A tyrosine on one of the target's helices sits amid the site studied here, with histidines nearby and a run of arginines on the neighbouring strands. The target is the N-terminal domain of a PadR transcription regulator, and its partner is an 82-residue minibinder.

Target sequence: MKAETLRGNLEGMLLSVLEPGELHGYAVIEELKRRSGDAINLPTGTVYPALHRLEAAGLVGSEWSRHNGRRRRNYYLTAAGRRALADKRTAWREVSSVISVVLGGEA

Starting binder sequence: SIKPGDKIKVAVYFDKDEKGKDAYNLFLFVNDELKVSVQLPPSATSVTVEVEGNPFPIKNIEDDSEIESIEYTKPGSTIELQ

The predicted pose of the binder on its target:
């Protein structure tokens, strides 16, 4: 799936992936692949800058952890990020419901 | 174009590349806009990247690193990561 097709929804999907717990950046990429049945395969050059924007907006935080003797930055949702995710889910449900009605009854 | 007073930020993440190999993922932002995205081997300690013909020498690459922001004042000034 092309990154352009996902435009406007990447940030919401990243927030959703982080909802169960914190992940490092590559794990976020892998979880998107897993949840989408490999339909989403985004490069690090797309995902890390998006995480950076979410962190700058206060929706995502980060912290150090250790993995194999190296420091690794893990990302997690802030309280504001959890609220933003809820809002994005509500908006998406509304849009998808309307489109389904117009296109002929897909639910 | 880059001009004096612009905000420069560099972020480096040691993790994986698209093939699952260890790599530094280095990003340079100008005024919060991504301008450079490069991957470097785990052995790298420095790199020079260019934005619109302006060189940015970056040194002390090790583990996850970030310069929160600096003001662009002199072309070619070295950015030293912490």
């Amino acid at each position: 799936m092309k990154a352009e097709t996902l435009r406007g929804n990447l940030e919401g999907m990243l927030l959703s992936v982080l909802e169960p717990g914190e992940l490092h950046g590559y794990a976020v990429i892998e979880e998107l692949k897993r949840r989408s049945g490999d339909a989403i395969n985004l490069p690090t050059g797309t995902v890390y800058p998006a995480l950076h924007r979410l962190e700058a907006a206060g929706l995502v935080g980060s912290e150090w952890s250790r993995h194999n003797g190296r420091r690794r930055r893990n990302y997690y949702l802030t309280a504001a990020g959890r609220r933003a995710l809820a809002d994005k889910r509500t908006a998406w449900r509304e849009v998808s419901s309307v489109i389904s009605v117009v296109l002929g009854g897909e639910a | 174009s880059i001009k004096p007073g612009d905000k420069i930020k560099v972020a480096v993440y040691f993790d994986k590349d698209e093939k699952g190999k260890d790599a530094y993922n280095l990003f340079l932002f100008v005024n919060d806009e991504l301008k450079v995205s490069v991957q470097l081997p785990p052995s790298a300690t420095s790199v020079t990247v260019e934005v619109e013909g302006n060189p940015f020498p970056i040194k002390n690459i090790e583990d996850d690193s970030e310069i929160e922001s600096i003001e662009y004042t002199k072309p070619g000034s070295t950015i030293e990561l912490q």

All structures and outcomes here are computed, and none has been checked by experiment.

At the start, the binder's first strand faces that tyrosine, target Y48, along with target H24, Y26, R70 and R73. Its second strand lies against target T44, G45, Y48, P49 and H52. Edits always refer to the binder. Each variant is made from and compared with the reference, the best design so far, which is initially the starting sequence.

What does Y13R+F14Y+D17A do to the first strand?

Prediction: The modelled interaction gets weaker, and the variant cannot be placed with confidence. In the reference, binder Y13 rests against target Y48 and R73, F14 lies on target R70, and D17 only grazes target Y26. An arginine at 13 would bring positive charge near R73, a plausible cost, although the three edits cannot be separated.

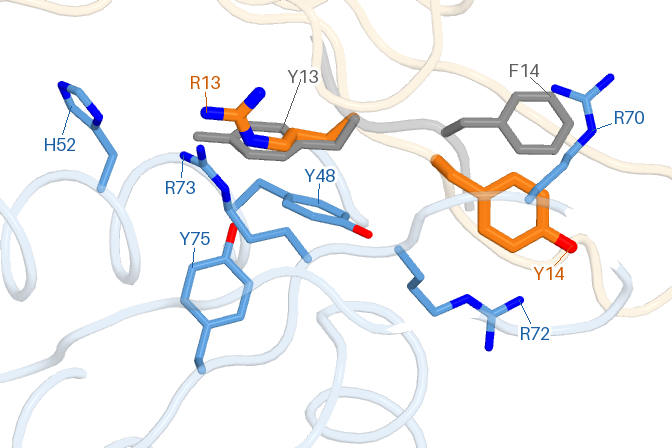
Y13R and F14Y laid onto the earlier pose near target Y48, R70 and R73, with old side chains gray, new ones orange and target residues blue. These views use one predicted model apiece and draw its polar contacts as dashes; the text goes by what most predictions agree on, which may be fewer bonds.

How does K16V+L34V+D63Q fare?

Prediction: It weakens the modelled interaction and leaves the pose uncertain. Binder K16 had covered target Y26, L34 had met target P49, and D63 had formed a salt bridge with target R70. The valines have less reach and glutamine has no charge, so any of these edits could contribute.

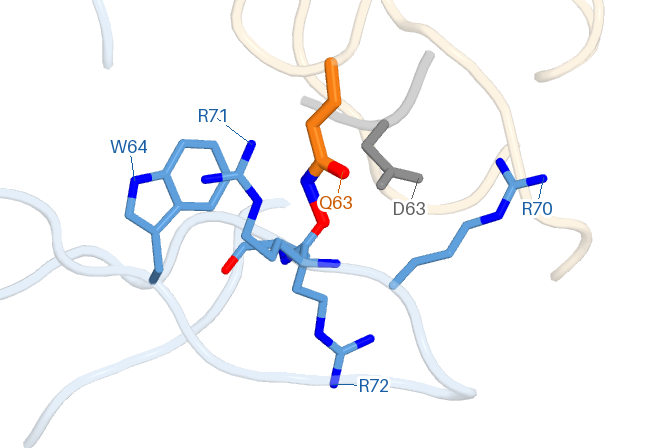
D63Q beside target W64, R70, R71 and R72.

What follows from F29P, in the second strand?

Prediction: A much weaker modelled interaction, with no reliable pose. Binder F29 ordinarily sets its ring against target H52. Proline removes that ring and also the backbone NH used in strand pairing, so both the contact and the sheet may suffer.

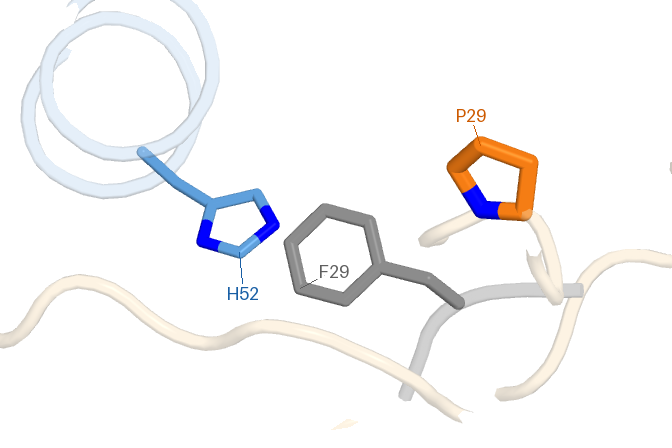
F29P laid onto the earlier pose beside target H52.

What is the effect of P55S, in the fifth strand?

Prediction: The modelled interaction gets stronger, and this variant becomes the reference. Neither residue keeps in contact with the target, though binder D63 gains a hydrogen bond to the backbone of target R71. Serine may let the strand settle differently, but any such effect is indirect.

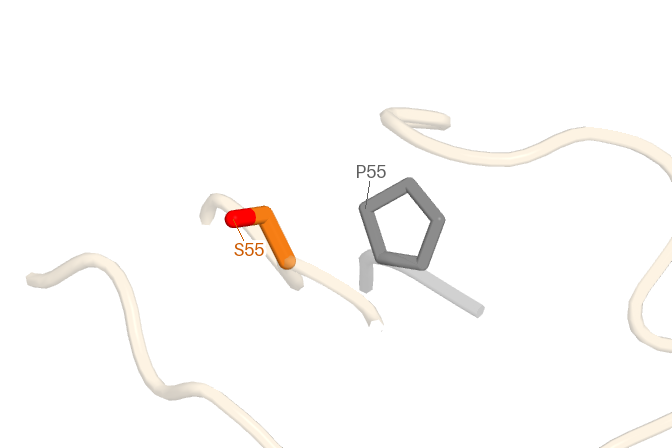
P55S, with no target residue near enough to draw.

Where does Y13W+Y24D+D63E lead?

Prediction: The modelled interaction becomes far weaker, and no dependable pose emerges. In the reference, binder Y13 hydrogen-bonds to target H52 and leans on R73, Y24 hydrogen-bonds to target R70, and D63 touches target R70 and R71. Both tyrosine hydroxyls go at once. The new acids might seem suited to arginines, but complementary charge evidently does not carry this combination.

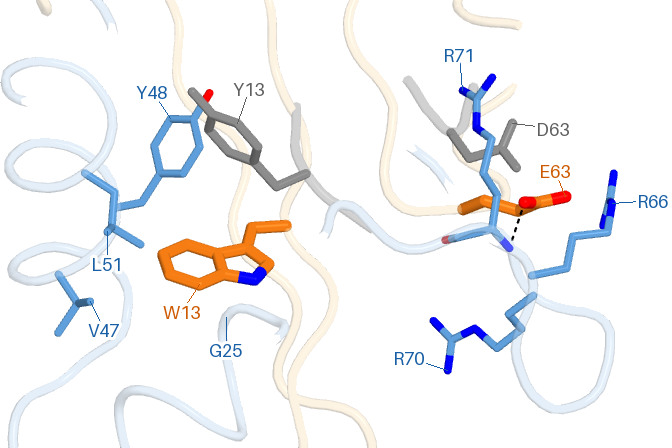
Y13W and D63E near target Y48, R70 and R71.

What happens with L34R, in the third strand?

Prediction: The modelled interaction weakens. Leucine had touched target P49, whereas arginine finds no lasting partner, and the binder shifts. Its Y13 leaves target R73 for T44, its F14 leaves target R70 for Y26, and its D15 loses a hydrogen bond to target H24. A long, charged side chain seems a poor match for the nonpolar proline ring.

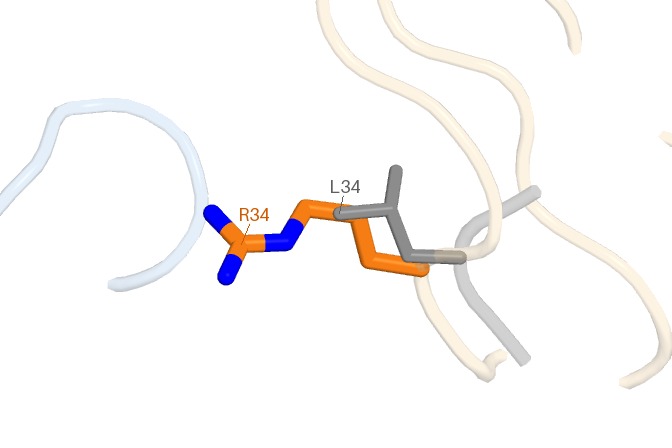
L34R with the old binder laid onto the new pose and no target residue near enough to draw.

And L34P, at the same position?

Prediction: Here the modelled interaction strengthens, and the reference takes up P34. Like leucine, it sits against target P49. A compact, rigid ring may hold that nonpolar contact well, though the contacts alone do not explain the gain.

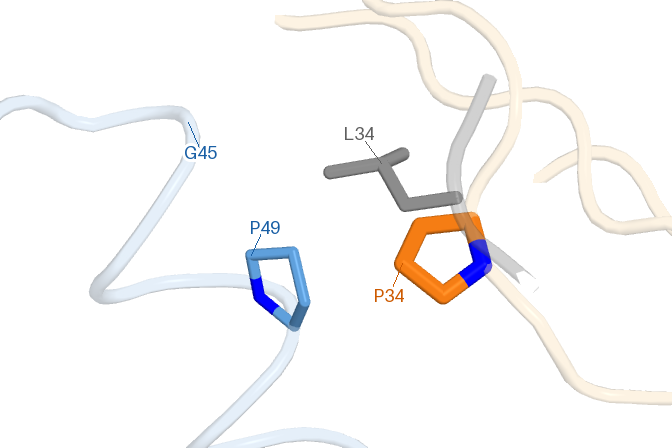
L34P beside target G45 and P49.

What comes of N25R+F27K+P42D?

Prediction: The modelled interaction is much weaker, with the binder's placement unresolved. Binder N25 had lain against target Y48, F27 had spanned target G45, Y48 and P49, and P42 had brushed target R70. Putting two long cations on a largely nonpolar patch is a likely problem, but no single edit is isolated.

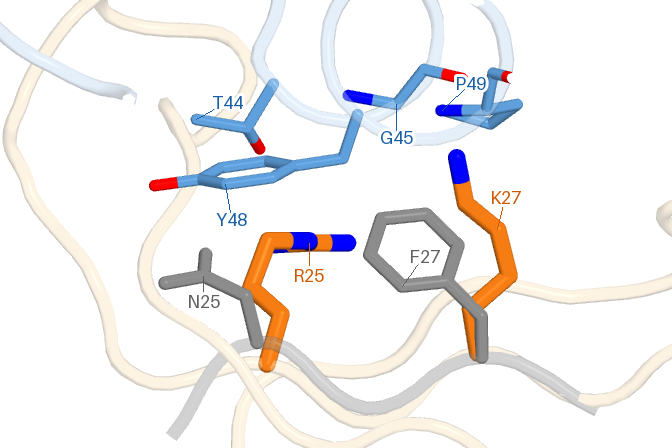
F27K and N25R laid onto the earlier pose near target T44, G45, Y48 and P49.

How does the binder respond to D15Q+D17E+P34V?

Prediction: Its modelled interaction gets weaker and its pose moves. Binder D15 had hydrogen-bonded to target H24 and Y48 and to the backbone of G25 and Y26, with R72 alongside. Glutamine keeps only a contact with Y26. Binder E17 has no steady partner, and V34 skims target G45 instead of meeting P49. Losing the aspartate's network is a likely cause, though the other edits may share it.

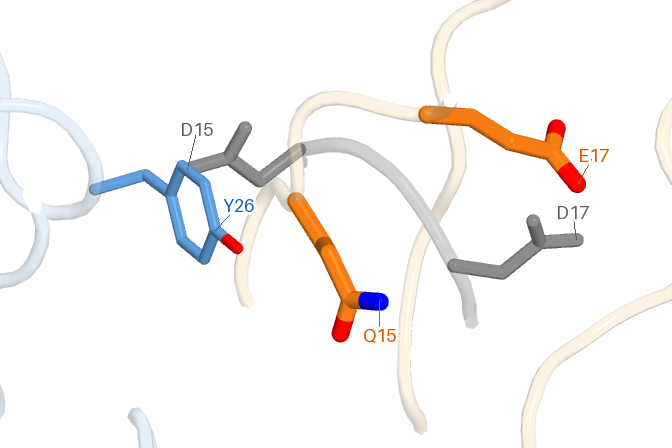
D15Q and D17E near target Y26, with the old binder laid onto the new pose.

What does Q39E+I70V+S77Q bring?

Prediction: A stronger modelled interaction, so all three edits enter the reference. Binder position 39 gives up a hydrogen bond to target T44 for a glancing touch, while binder positions 70 and 77 stay clear of the target. Elsewhere, binder D64 gains a salt bridge with target R71, and D15 loses some packing against target H24. The salt bridge may help, but no one edit can be credited.

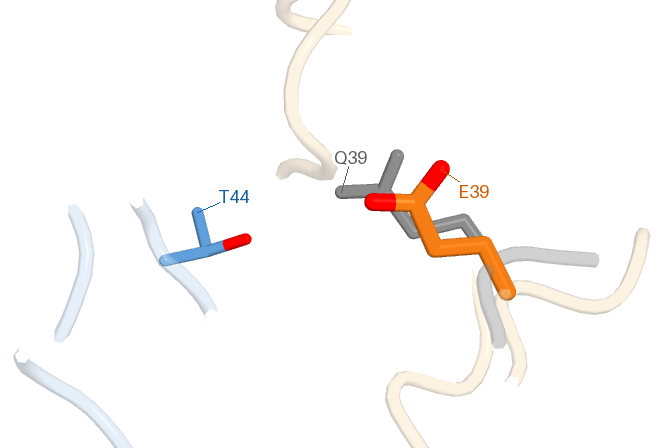
Q39E beside target T44.

What is the result of F29N?

Prediction: The modelled interaction weakens sharply. Asparagine fails to keep the phenylalanine's contact with target H52, and the binder slides, breaking the hydrogen bonds from its Y13 to target H52 and from its D22 to target H67. Taken with F29P, this suggests that the ring itself matters.

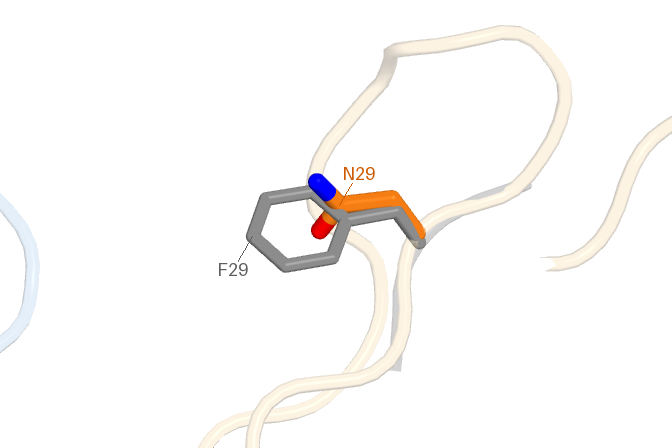
F29N with the old binder laid onto the new pose and no target residue near enough to draw.

What does N25R do alone?

Prediction: It makes the modelled interaction far weaker. Asparagine had fitted against target Y48, while arginine reaches over to hydrogen-bond with target T44. The pose shifts, pulling binder Y13 off target H52 and R73, and binder F14 off target R70. The new bond apparently cannot repay the displacement caused by a longer side chain.

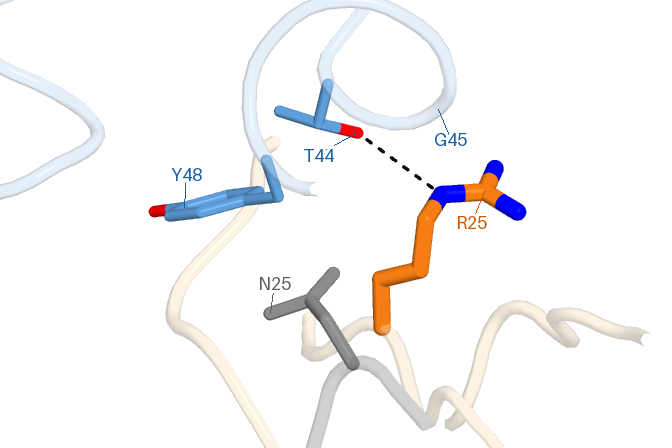
N25R near target T44, G45 and Y48.

How does E18D+K21E+E68K compare?

Prediction: The modelled interaction grows stronger, and the set is carried forward. Binder D18 keeps the glutamate's contacts, lying against target P43 and T44 and hydrogen-bonding to the side chain and backbone of T44. Binder positions 21 and 68 hold no steady contact before or after. A shorter acid may be easier to fix in place, but the contacts leave the gain unexplained.

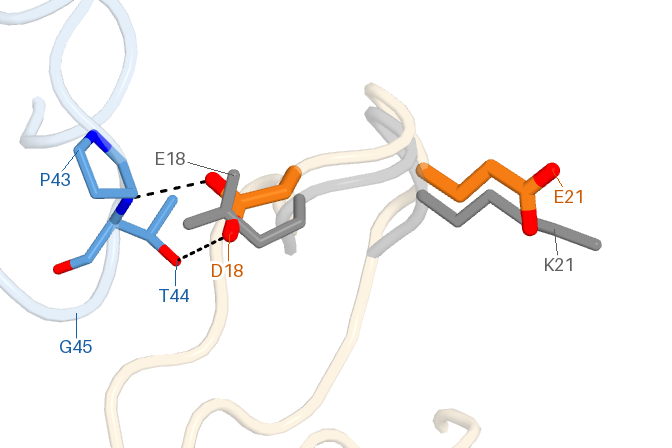
E18D and K21E, with target P43, T44 and G45.

What about F14Q?

Prediction: The modelled interaction is greatly weakened, and the pose is no longer trustworthy. Binder F14 had nestled against target H67 and R70. An aromatic face suits both histidine and arginine, and a flexible amide probably cannot supply that broad surface.

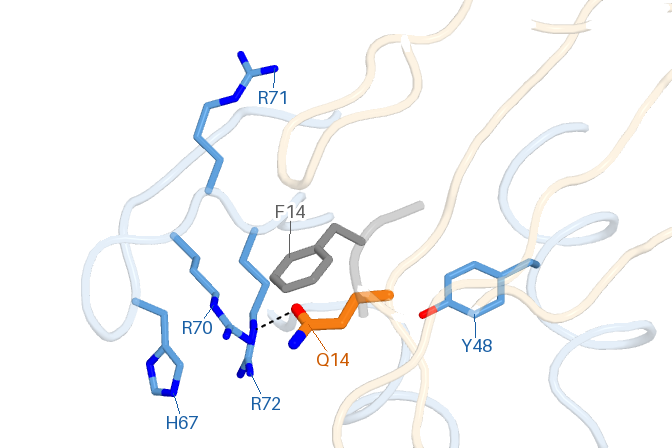
F14Q near target H67, R70 and R72.

What happens under D15G+D18F+E39K?

Prediction: A far weaker modelled interaction results, without a settled pose. Glycine removes the carboxylate that binder D15 holds by target H24, G25 and Y26. Phenylalanine cannot make the side-chain hydrogen bonds of binder D18 to target T44, and position 39 reverses its charge near that threonine. Their separate shares are unknown.

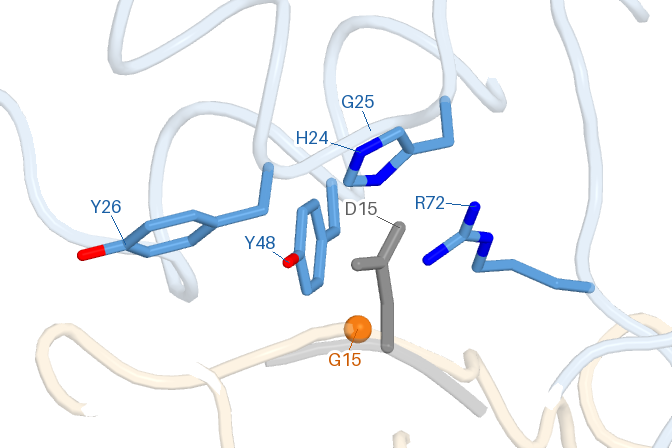
D15G laid onto the earlier pose among target H24, G25, Y26, Y48 and R72.

How does D15S+D22N+E66S turn out?

Prediction: The modelled interaction gets much weaker, and placement is again doubtful. Besides the D15 network, the reference has binder D22 hydrogen-bonded to target H67 and N68, and E66 loosely near target W64 and R73. The replacements are polar but neutral, hinting that charge matters somewhere in this set.

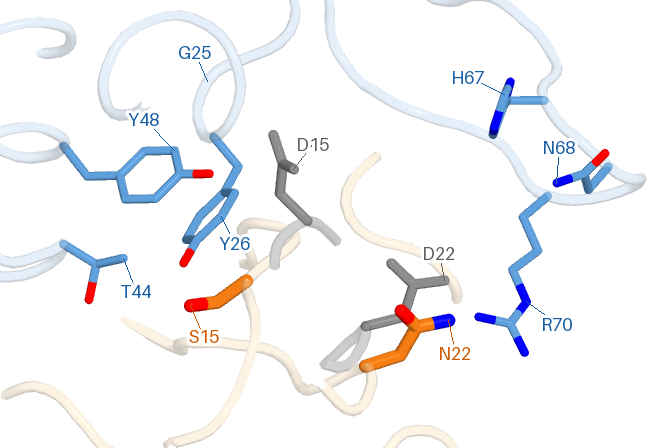
D15S and D22N near target G25, Y26, H67 and N68.

What does the larger ring of F27W do?

Prediction: The modelled interaction weakens substantially. Tryptophan keeps target Y48 and P49 but exchanges G45 for H52. Binder Y13 loses its contact with target Y48, although E39 gains a hydrogen bond to target T44. Phenylalanine seems to fit the shallow space over the glycine, whereas tryptophan may crowd its neighbours.

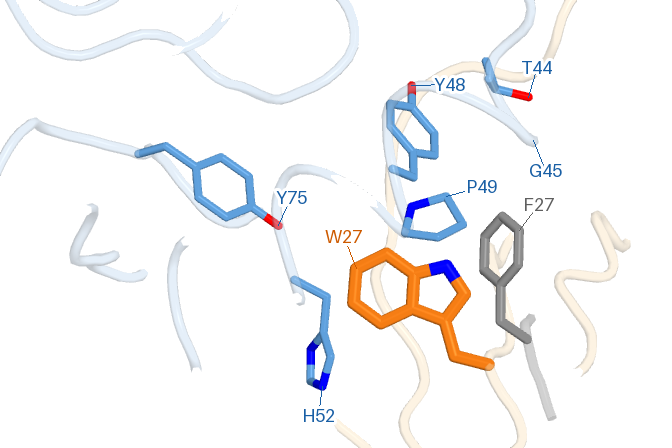
F27W near target G45, Y48, P49 and H52.

What changes with D22S?

Prediction: The modelled interaction is weaker. Serine loses the aspartate's hydrogen bonds to target H67 and N68, probably for lack of reach and charge. Binder K9 also loses its bond to target H52 and D15 its packing on target Y48, while E39 gains a bond to target T44.

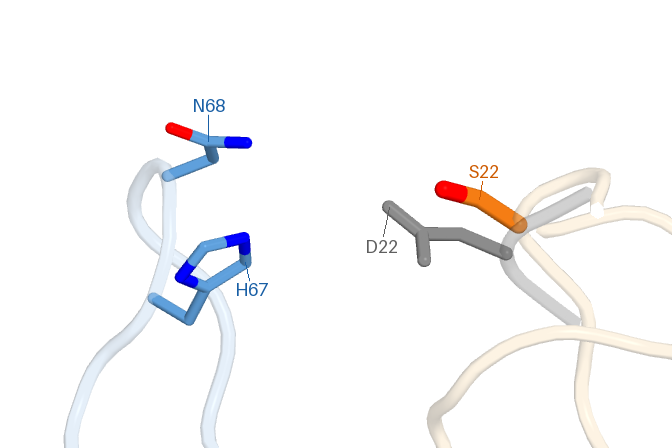
D22S beside target H67 and N68.

What does the charge reversal K16E do?

Prediction: It leaves the modelled interaction far weaker and the pose undetermined. Binder K16 had laid its side chain on target Y26 and bonded through its backbone to target Y48. A long, positively charged chain suits a tyrosine face. Glutamate probably suits it less, and adds to an already acidic stretch of the binder.

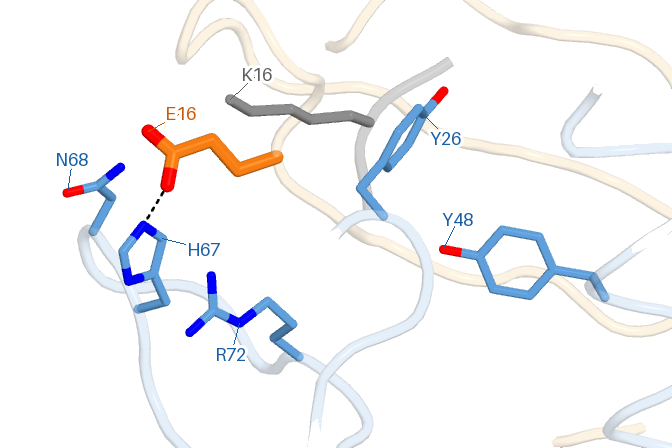
K16E near target Y26, Y48 and R72.

The best design overall carries E18D+K21E+L34P+Q39E+P55S+E68K+I70V+S77Q. Its modelled interaction is far stronger than that of the start, and its interface is predicted with confidence.

Final binder sequence: SIKPGDKIKVAVYFDKDDKGEDAYNLFLFVNDEPKVSVELPPSATSVTVEVEGNSFPIKNIEDDSEIKSVEYTKPGQTIELQ

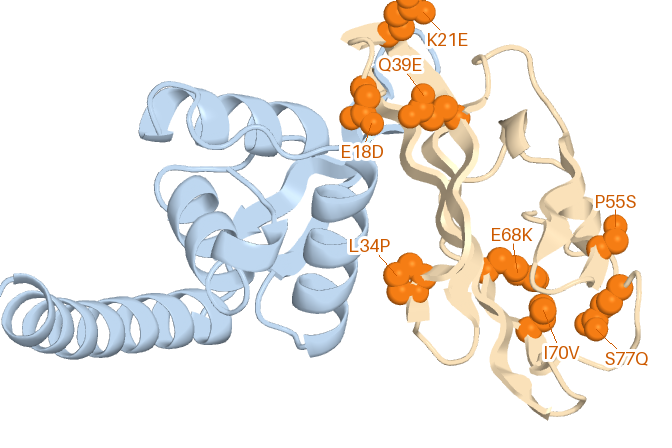
The whole final complex, with the target pale blue, the binder pale orange and side chains that differ from the start as orange spheres.

For this target, the predictions favor an aromatic binder face with closely sized rings: F14 against target H67 and R70, F27 over target G45, Y48 and P49, and F29 against target H52. Binder Y13, on target Y48 and R73, and Y24, bonded to target R70, add to that face, though neither is tested alone.

Around the rings, the predictions favor short acids: binder D22 for target H67 and N68 and, on evidence from combined edits, D15 for target H24, G25 and Y26 and D18 for target T44. They also favor lysine at binder 16 over target Y26, a compact asparagine at 25 beside target Y48, proline at 34 near target P49, and serine over proline at 55, away from the interface.

The changes to avoid, by these predictions, are removing the rings at binder 14 or 29, enlarging the ring at 27, placing arginine at 25 or 34, reversing the charge at 16, and stripping the interface of its aspartates.